Mutating a nanobody against a HicB family antitoxin

The target, a HicB family antitoxin from an Erysipelotrichaceae bacterium (possibly one domain of it): MNYPMRLYTVETVEGPEWIAEFVDIFGCVGGGNTAKGALEDALINLEYYLGFVKERGEDIPQPSDYNECNGKIALRLPKSMHRRLLKLSEDEGKSLNQLILDSFERKMGGNE

The starting nanobody: EVQLVESGGGLVQAGGSLRLSCVASGISVFRNPLAWYRQPPGNERDWVATIFGLIIFYADSVKGRFTVSRDNAKNTLYLQMNSLEPEDTATYYCWDIRSKIWGQGTLVTVSS

Backbone model:
């Protein structure tokens, strides 16, 4: 199954940390020092979640319909990350949407 | 390394309430799936609740009486126990599902 994900950073005392979440599995997250690390961590947590739900006989949440993609997603951000993205948007002259897309393209393209 | 430290146990009258804390280090209570277990005197550990981020599952025996919550800023998981009964008497453990690390436990005694 392919579950849609959200990706963002949060501030810690040791610098920014990447967080990956699953849109359709409320609260299932991963973290790491890089976007890739956070995604991999989230996939491990997803595996534990699905195994737990299956063993209990609970319904498995279905992923969003991939074939009905309209290019829009709902994104929720920690306040600190939202603030940082707004500053970065101003400093670089890029929209929030473009900043997020740049991150996705690096992960999906593998060229960076 | 992962460390979990429970506290808040004690003696309470039947019908009373108690809140347990599990302070985590080496993991994030927001990102890592965590569980509460309890071990009644002379018995095996029983599952109490599991949290996957914002999704919480409860054992049937505690539904409606126990509530799991957390404080991400303090990296602390809580177990609010209401309407306590003598059969809730146990040592309560916090458990990290991925690392298999247990806390030291905190004893809860419910008197009739």
């Amino acid at each position: 199954m392919n579950y849609p994900m959200r990706l963002y950073t949060v501030e810690t005392v040791e610098g920014p940390e990447w967080i990956a979440e699953f849109v359709d599995i409320f609260g299932c997250v991963g973290g790491g020092n890089t976007a890739k690390g956070a995604l991999e961590d989230a996939l491990i947590n997803l595996e534990y979640y699905l195994g737990f739900v299956k063993e209990r006989g609970e319904d498995i949440p279905q992923p969003s319909d991939y074939n009905e993609c309209n290019g829009k997603i709902a994104l929720r951000l920690p306040k600190s990350m939202h603030r940082r993205l707004l500053k970065l948007s101003e400093d670089e002259g890029k929209s929030l949407n473009q900043l997020i897309l740049d991150s996705f393209e690096r992960k999906m393209g593998g060229n960076e | 390394e992962v460390q979990l430290v429970e506290s808040g146990g004690g003696l309470v009258q039947a019908g009373g309430s108690l809140r347990l804390s599990c302070v985590a280090s080496g993991i994030s209570v927001f990102r890592n799936p965590l569980a509460w277990y309890r071990q009644p005197p002379g018995n095996e550990r029983d599952w109490v609740a599991t949290i996957f981020g914002l999704i919480i599952f409860y054992a049937d025996s505690v539904k409606g009486r126990f509530t799991v919550s957390r404080d991400n800023a303090k990296n602390t998981l809580y177990l609010q126990m209401n309407s306590l009964e003598p059969e809730d008497t146990a040592t309560y453990y916090c458990w990290d599902i991925r690392s298999k690390i247990w806390g030291q436990g905190t004893l809860v005694t419910v008197s009739s």

The site combines a helical face of the target (D41, I44, N45, Y48, Y49, F52, V53, R56), strand residues (E17, I19, V29 to G31) and loops (F26 to C28, E58). Both chains are numbered sequentially, without an antibody numbering scheme, and each has an F52.

All structures and changes in binding here are computed, and none has been confirmed by measurement. Each mutant is built on and compared with the reference, the best design so far. Mutations are always in the binder.

1. Q: What does G53M+F57N+R98N do? A: It is predicted to bind much more weakly. In the reference, CDR2 residue F57 rests against target Y49, F52, V53 and E58, while G53 grazes target G27. R98, in CDR3, forms a salt bridge with target D41, hydrogen-bonds to N45 and packs against I44, N45 and Y48. The mutant cannot be placed reliably, but two short asparagines would probably give up much of this contact.

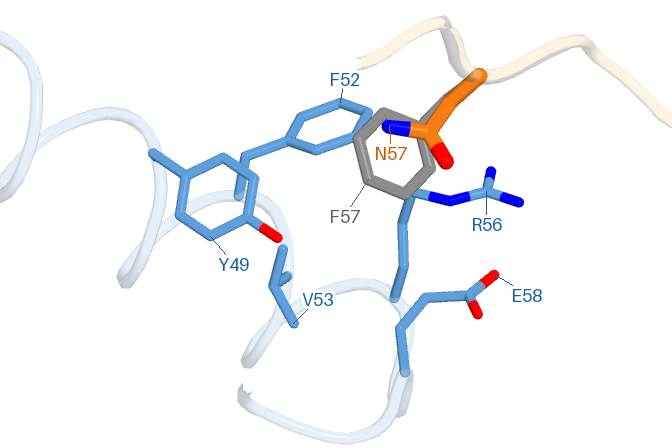
F57N laid onto the reference pose, with the old side chain gray, the new one orange, and target Y49, F52, V53, R56 and E58 blue. Throughout, dashed lines are the polar contacts of just the one model drawn; the text follows the consensus of the predictions, so the two can differ.

2. Q: How does I55P+R98E fare? A: The pair is predicted to be very harmful, and its binding geometry is uncertain. Glutamate puts a negative charge where arginine pairs with target D41, so repulsion is plausible. I55 only brushes target F26 and Y49, but proline could also distort CDR2.

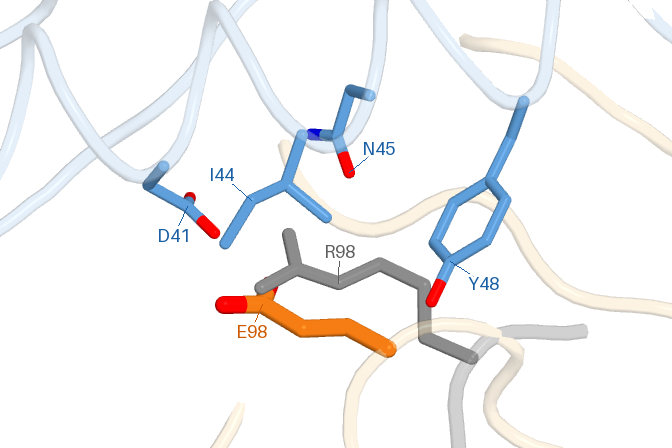
R98E with target D41, I44, N45 and Y48.

3. Q: What happens with R31K+R98K? A: This mutant is predicted to bind more weakly. In the reference, CDR1 residue R31 forms a salt bridge with target E17, lies along V29, G30 and G31, and makes a backbone hydrogen bond to N45. No dependable model of the new contacts emerges. Both charges survive, so arginine's reach or its flat, hydrogen-bonding tip may matter at one or both positions.

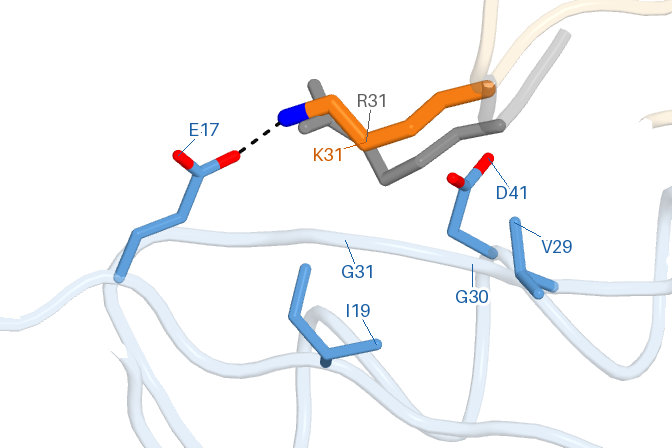
R31K with target E17, I19, V29, G30, G31 and D41.

4. Q: What about F52Y+F57G, both in CDR2? A: Binding is predicted to be much weaker, with no clear placement on the target. Binder F52 normally nestles against target Y48, Y49 and F52, an aromatic cluster that may have little room for an added hydroxyl. Glycine at 57 removes the other ring covering this patch. Either mutation could be responsible.

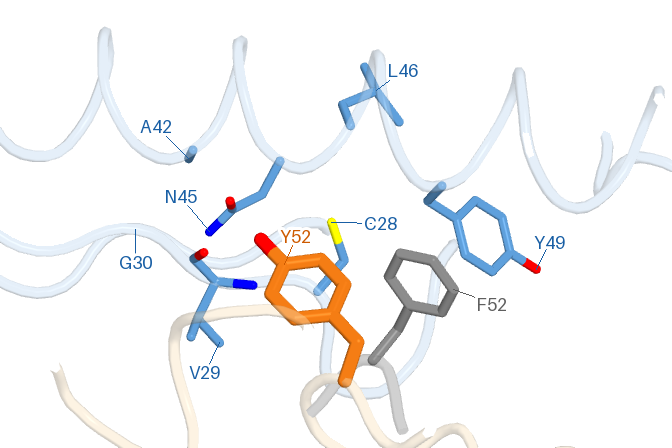
F52Y laid onto the reference pose, near target C28, V29, N45 and Y49.

5. Q: What is the effect of L54D+R98Y? A: It is predicted to be strongly harmful. L54, in CDR2, leans on target F26, and aspartate makes that position smaller and charged. Tyrosine at 98 might still pack on the helix but cannot form the salt bridge to target D41. The modelled complex is too uncertain to show what either new residue does.

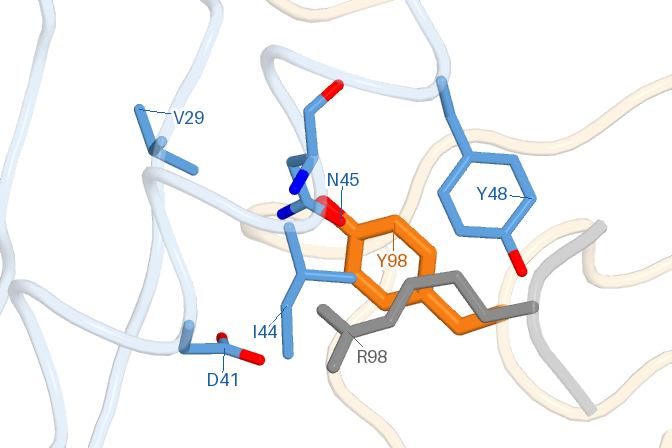
R98Y laid onto the reference pose, near target D41, I44, N45 and Y48.

6. Q: How does F52L+F57I+Y58H compare? A: The prediction is weaker binding, without a trustworthy pose. Leucine and isoleucine keep CDR2 hydrophobic but lack the broad faces that its phenylalanines offer target Y48, Y49 and F52. Y58 only skims target R56. The result suggests that shape counts on this patch as well as hydrophobicity, though the three mutations are not separated.

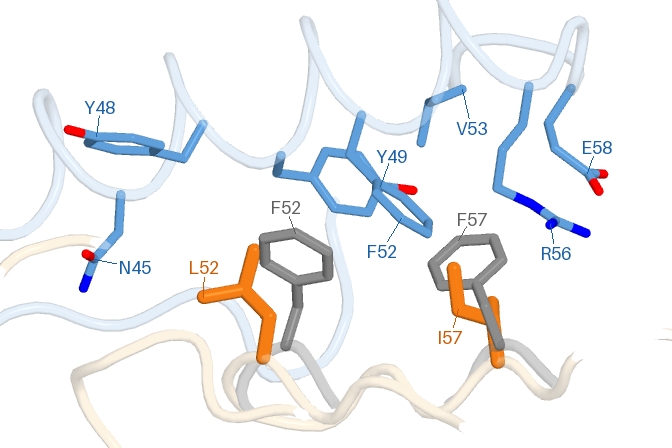
F52L and F57I laid onto the reference pose, with target Y48, Y49, F52 and V53.

7. Q: What comes of R31K+F57N+Y58F? A: Together they are predicted to be harmful, and the new contacts are unresolved. Y58F only removes a hydroxyl at the interface's edge. Likelier causes are the small, polar asparagine facing target Y49, F52 and V53, or a poorer fit of lysine along the strand at target V29 to G31.

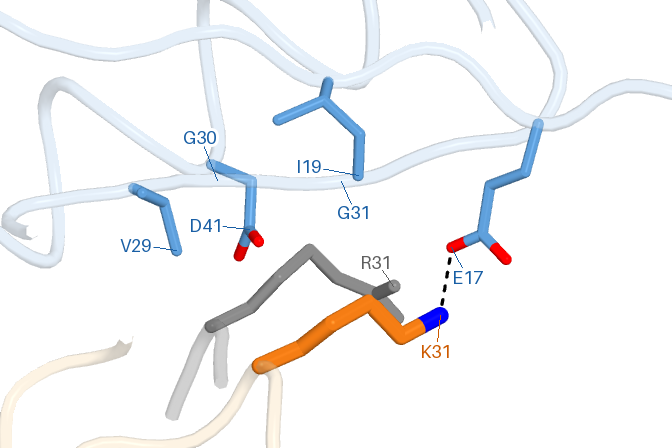
R31K beside target E17, I19 and V29 to G31.

8. Q: And L54T+I55G, two neighbors in CDR2? A: The pair is predicted to be harmless, leaving binding about the same. T54 packs against target F26 as leucine does. G55 still grazes F26 and loses only a faint contact with Y49. Large hydrophobic side chains seem dispensable here. With no gain, the starting design remains the reference.

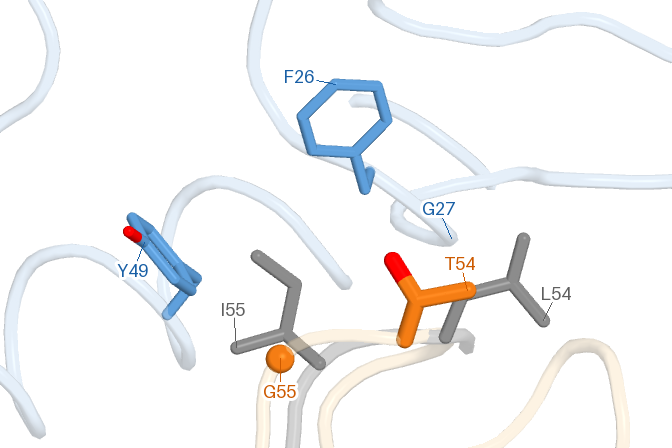
L54T and I55G with target F26, G27 and Y49.

9. Q: What does R31K+P33F+G53Y do? A: This mutant is predicted to bind far more weakly, and no convincing complex forms in the model. P33, in CDR1, just reaches target N45, and G53 just reaches target G27. Large rings at these close approaches may crowd the target or reshape the loops, while lysine also alters the contact with target E17.

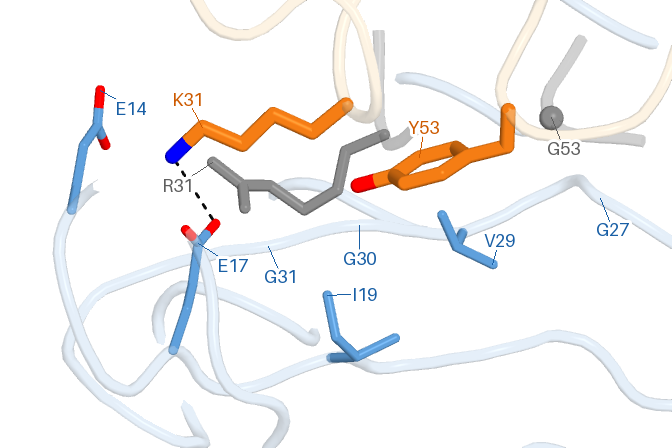
R31K and G53Y near target E17, G27 and V29 to G31.

10. Q: How does R31I+T50L+F52L fare? A: It is predicted to be very harmful. Isoleucine at 31 has no polar group for target E17. In CDR2, leucine enlarges T50, which touches target F52, and replaces the ring that meets target Y48, Y49 and F52. The pose is unreliable, so lost polar contact and poorer packing both remain possible explanations.

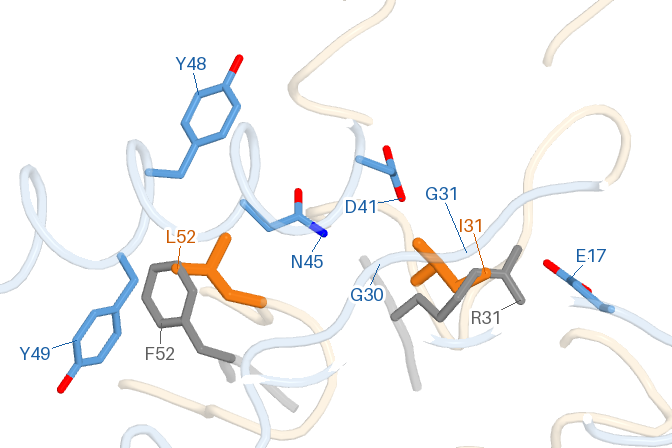
R31I and F52L with target E17, G30, G31, Y48 and Y49.

11. Q: What follows from R31K+R98F? A: Much weaker binding is predicted, and the mutant's position on the target is unclear. Phenylalanine at 98 can supply neither the salt bridge to target D41 nor the side-chain hydrogen bond to N45. Mutant 3, which differs only in having lysine at 98, loses less, hinting that positive charge is useful there.

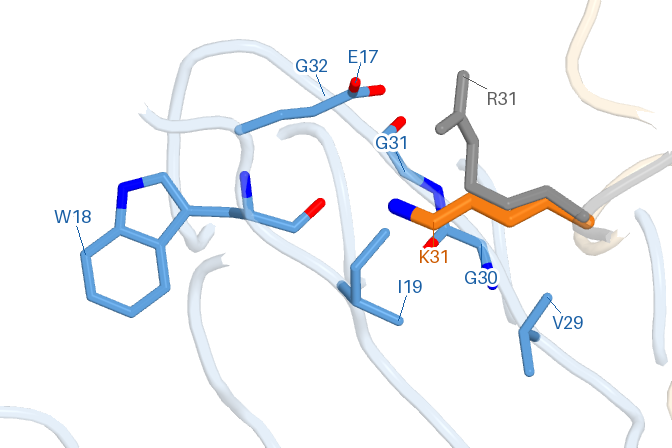
R31K laid onto the reference pose, near target E17, I19 and V29 to G32.

12. Q: What about T50I+R98Q? A: These mutations are predicted to be strongly harmful, leaving no credible pose. Glutamine can hydrogen-bond, but it is shorter than arginine and has no charge to pair with target D41. Isoleucine also adds bulk against target F52, so the loss cannot be assigned to position 98 alone.

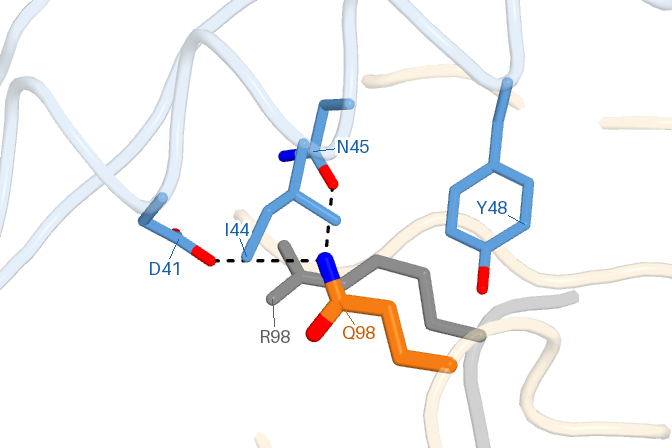
R98Q with target D41, I44, N45 and Y48.

13. Q: What is the result of R31W+R98Y? A: The mutant is predicted to bind much more weakly, with its contacts undetermined. Rings replace both arginines, removing the salt bridges to target E17 and D41. Since R98Y also occurs in mutant 5, with a similar loss, this says little about tryptophan at 31 by itself.

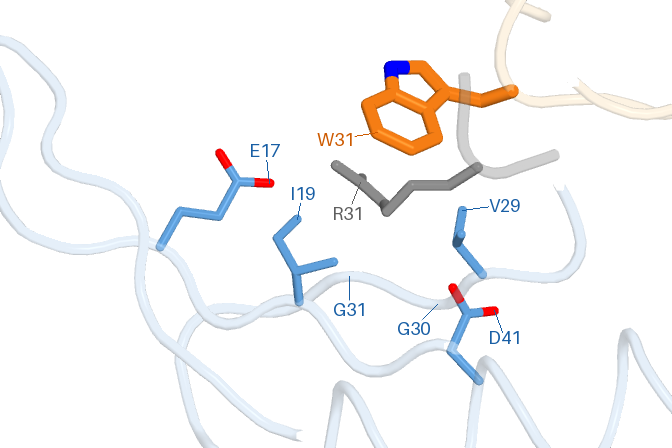
R31W with target E17, I19, V29 to G31 and D41.

14. Q: How does R31Y+I97L compare? A: It is predicted to bind more tightly and becomes the reference. Y31 trades the salt bridge with target E17 for a hydrogen bond and packing against that residue. It keeps the contacts with V29, G30 and G31 and the backbone hydrogen bond to N45. Glycines leave a strand's backbone exposed, which may suit a flat ring. In CDR3, L97 only grazes target Y48, where isoleucine packs, and R98 stops packing on N45 but keeps its hydrogen bond. The contacts point to Y31 as the source of the gain, although it is not tested alone.

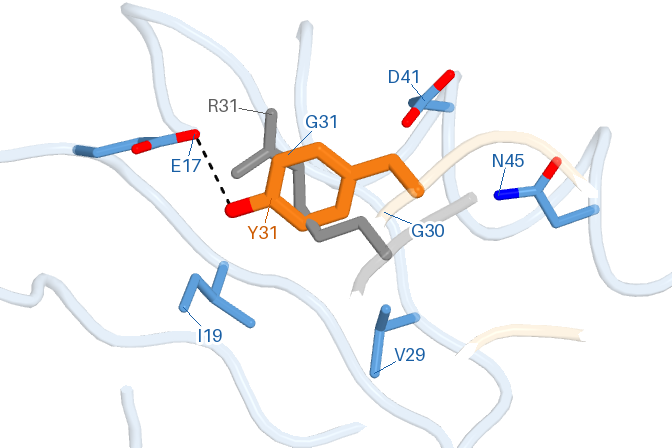
R31Y with target E17, V29, G30, G31 and N45.

15. Q: What does F30Y+L54D+I55G do to this reference? A: It is predicted to bind much more tightly, and all three mutations are carried forward. Y30, in CDR1, packs on target V29 just as phenylalanine does. In the mutant 14 model, L54 contacts target F26 and G27, and I55 contacts target I25, F26 and Y49. Now D54 packs only on F26, and G55 merely brushes F26 and G27. Meanwhile, binder G53 gains a backbone-to-backbone hydrogen bond with target G27, and binder P33 packs on target N45. A trimmed, more flexible CDR2 may settle closer, but I55G brings no gain in mutant 8, so no single mutation earns the credit. The presence of D54 here also casts more suspicion on R98Y in mutant 5.

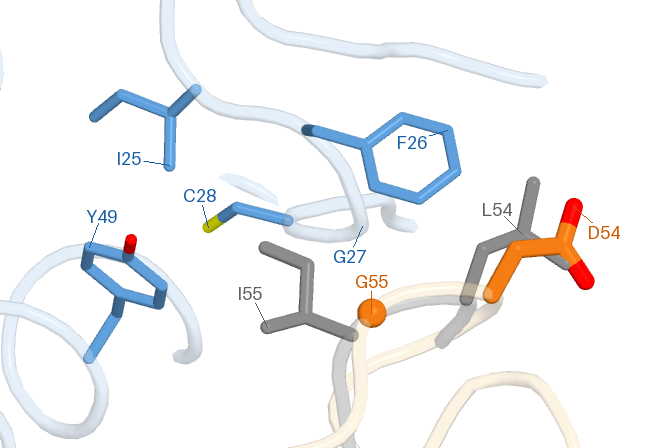
I55G and L54D with target I25, F26, G27, C28 and Y49.

16. Q: What happens with P33A+F52L+L97F? A: The combination is predicted to be very harmful, so the reference stands. Alanine may loosen CDR1 and its packing on target N45. Leucine at 52 removes a ring from the cluster of target Y48, Y49 and F52, and phenylalanine at 97 adds bulk beside Y48. With no reliable structure, these remain inferences.

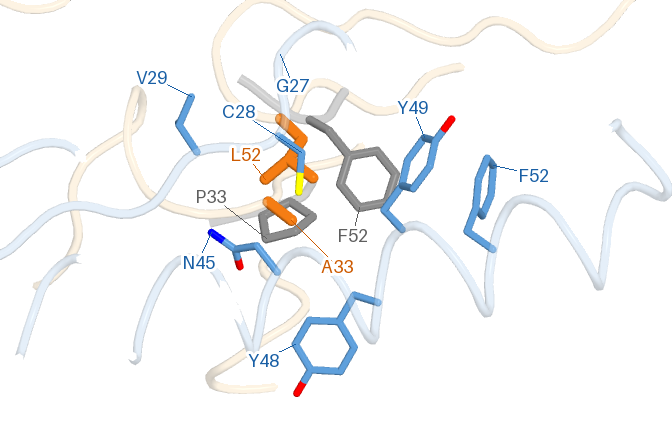
F52L and P33A with target V29, N45, Y48, Y49 and F52.

The best design overall is mutant 15, carrying F30Y+R31Y+L54D+I55G+I97L. It is predicted to bind much more tightly than the starting nanobody, with moderate confidence in the modelled interface.

Its sequence: EVQLVESGGGLVQAGGSLRLSCVASGISVYYNPLAWYRQPPGNERDWVATIFGDGIFYADSVKGRFTVSRDNAKNTLYLQMNSLEPEDTATYYCWDLRSKIWGQGTLVTVSS

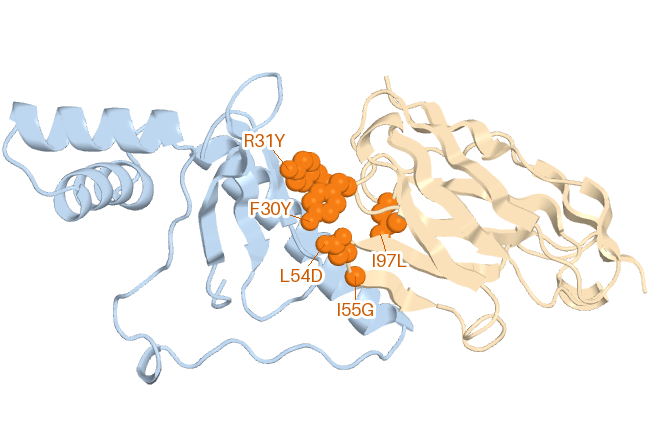
The whole final complex, with the target pale blue, the binder pale orange and the side chains that differ from the start as orange spheres.

What does this target want from a binder? On its helical face, the predictions favor arginine at binder position 98, to pair with target D41 and hydrogen-bond to N45. They favor phenylalanines at binder 52 and 57 over the target's aromatic patch, with T50 and framework W47 alongside on target F52. Every mutant that replaces R98, F52, F57 or T50 is predicted to bind more weakly, though each carries other mutations too.

Along the target's strand, the predictions favor tyrosine at binder 31, covering V29 to G31 and hydrogen-bonding to E17, with an aromatic residue at 30 against V29. By the target's F26 and G27 loop, they favor glycine at binder 53 and accept small residues at 54 and 55, with D54 and G55 in the best design. Proline at 33 is worth keeping against target N45. On the same computed evidence, avoid bulk at 33 and 53, replacing the two CDR2 phenylalanines, and any swap at 98, even to lysine.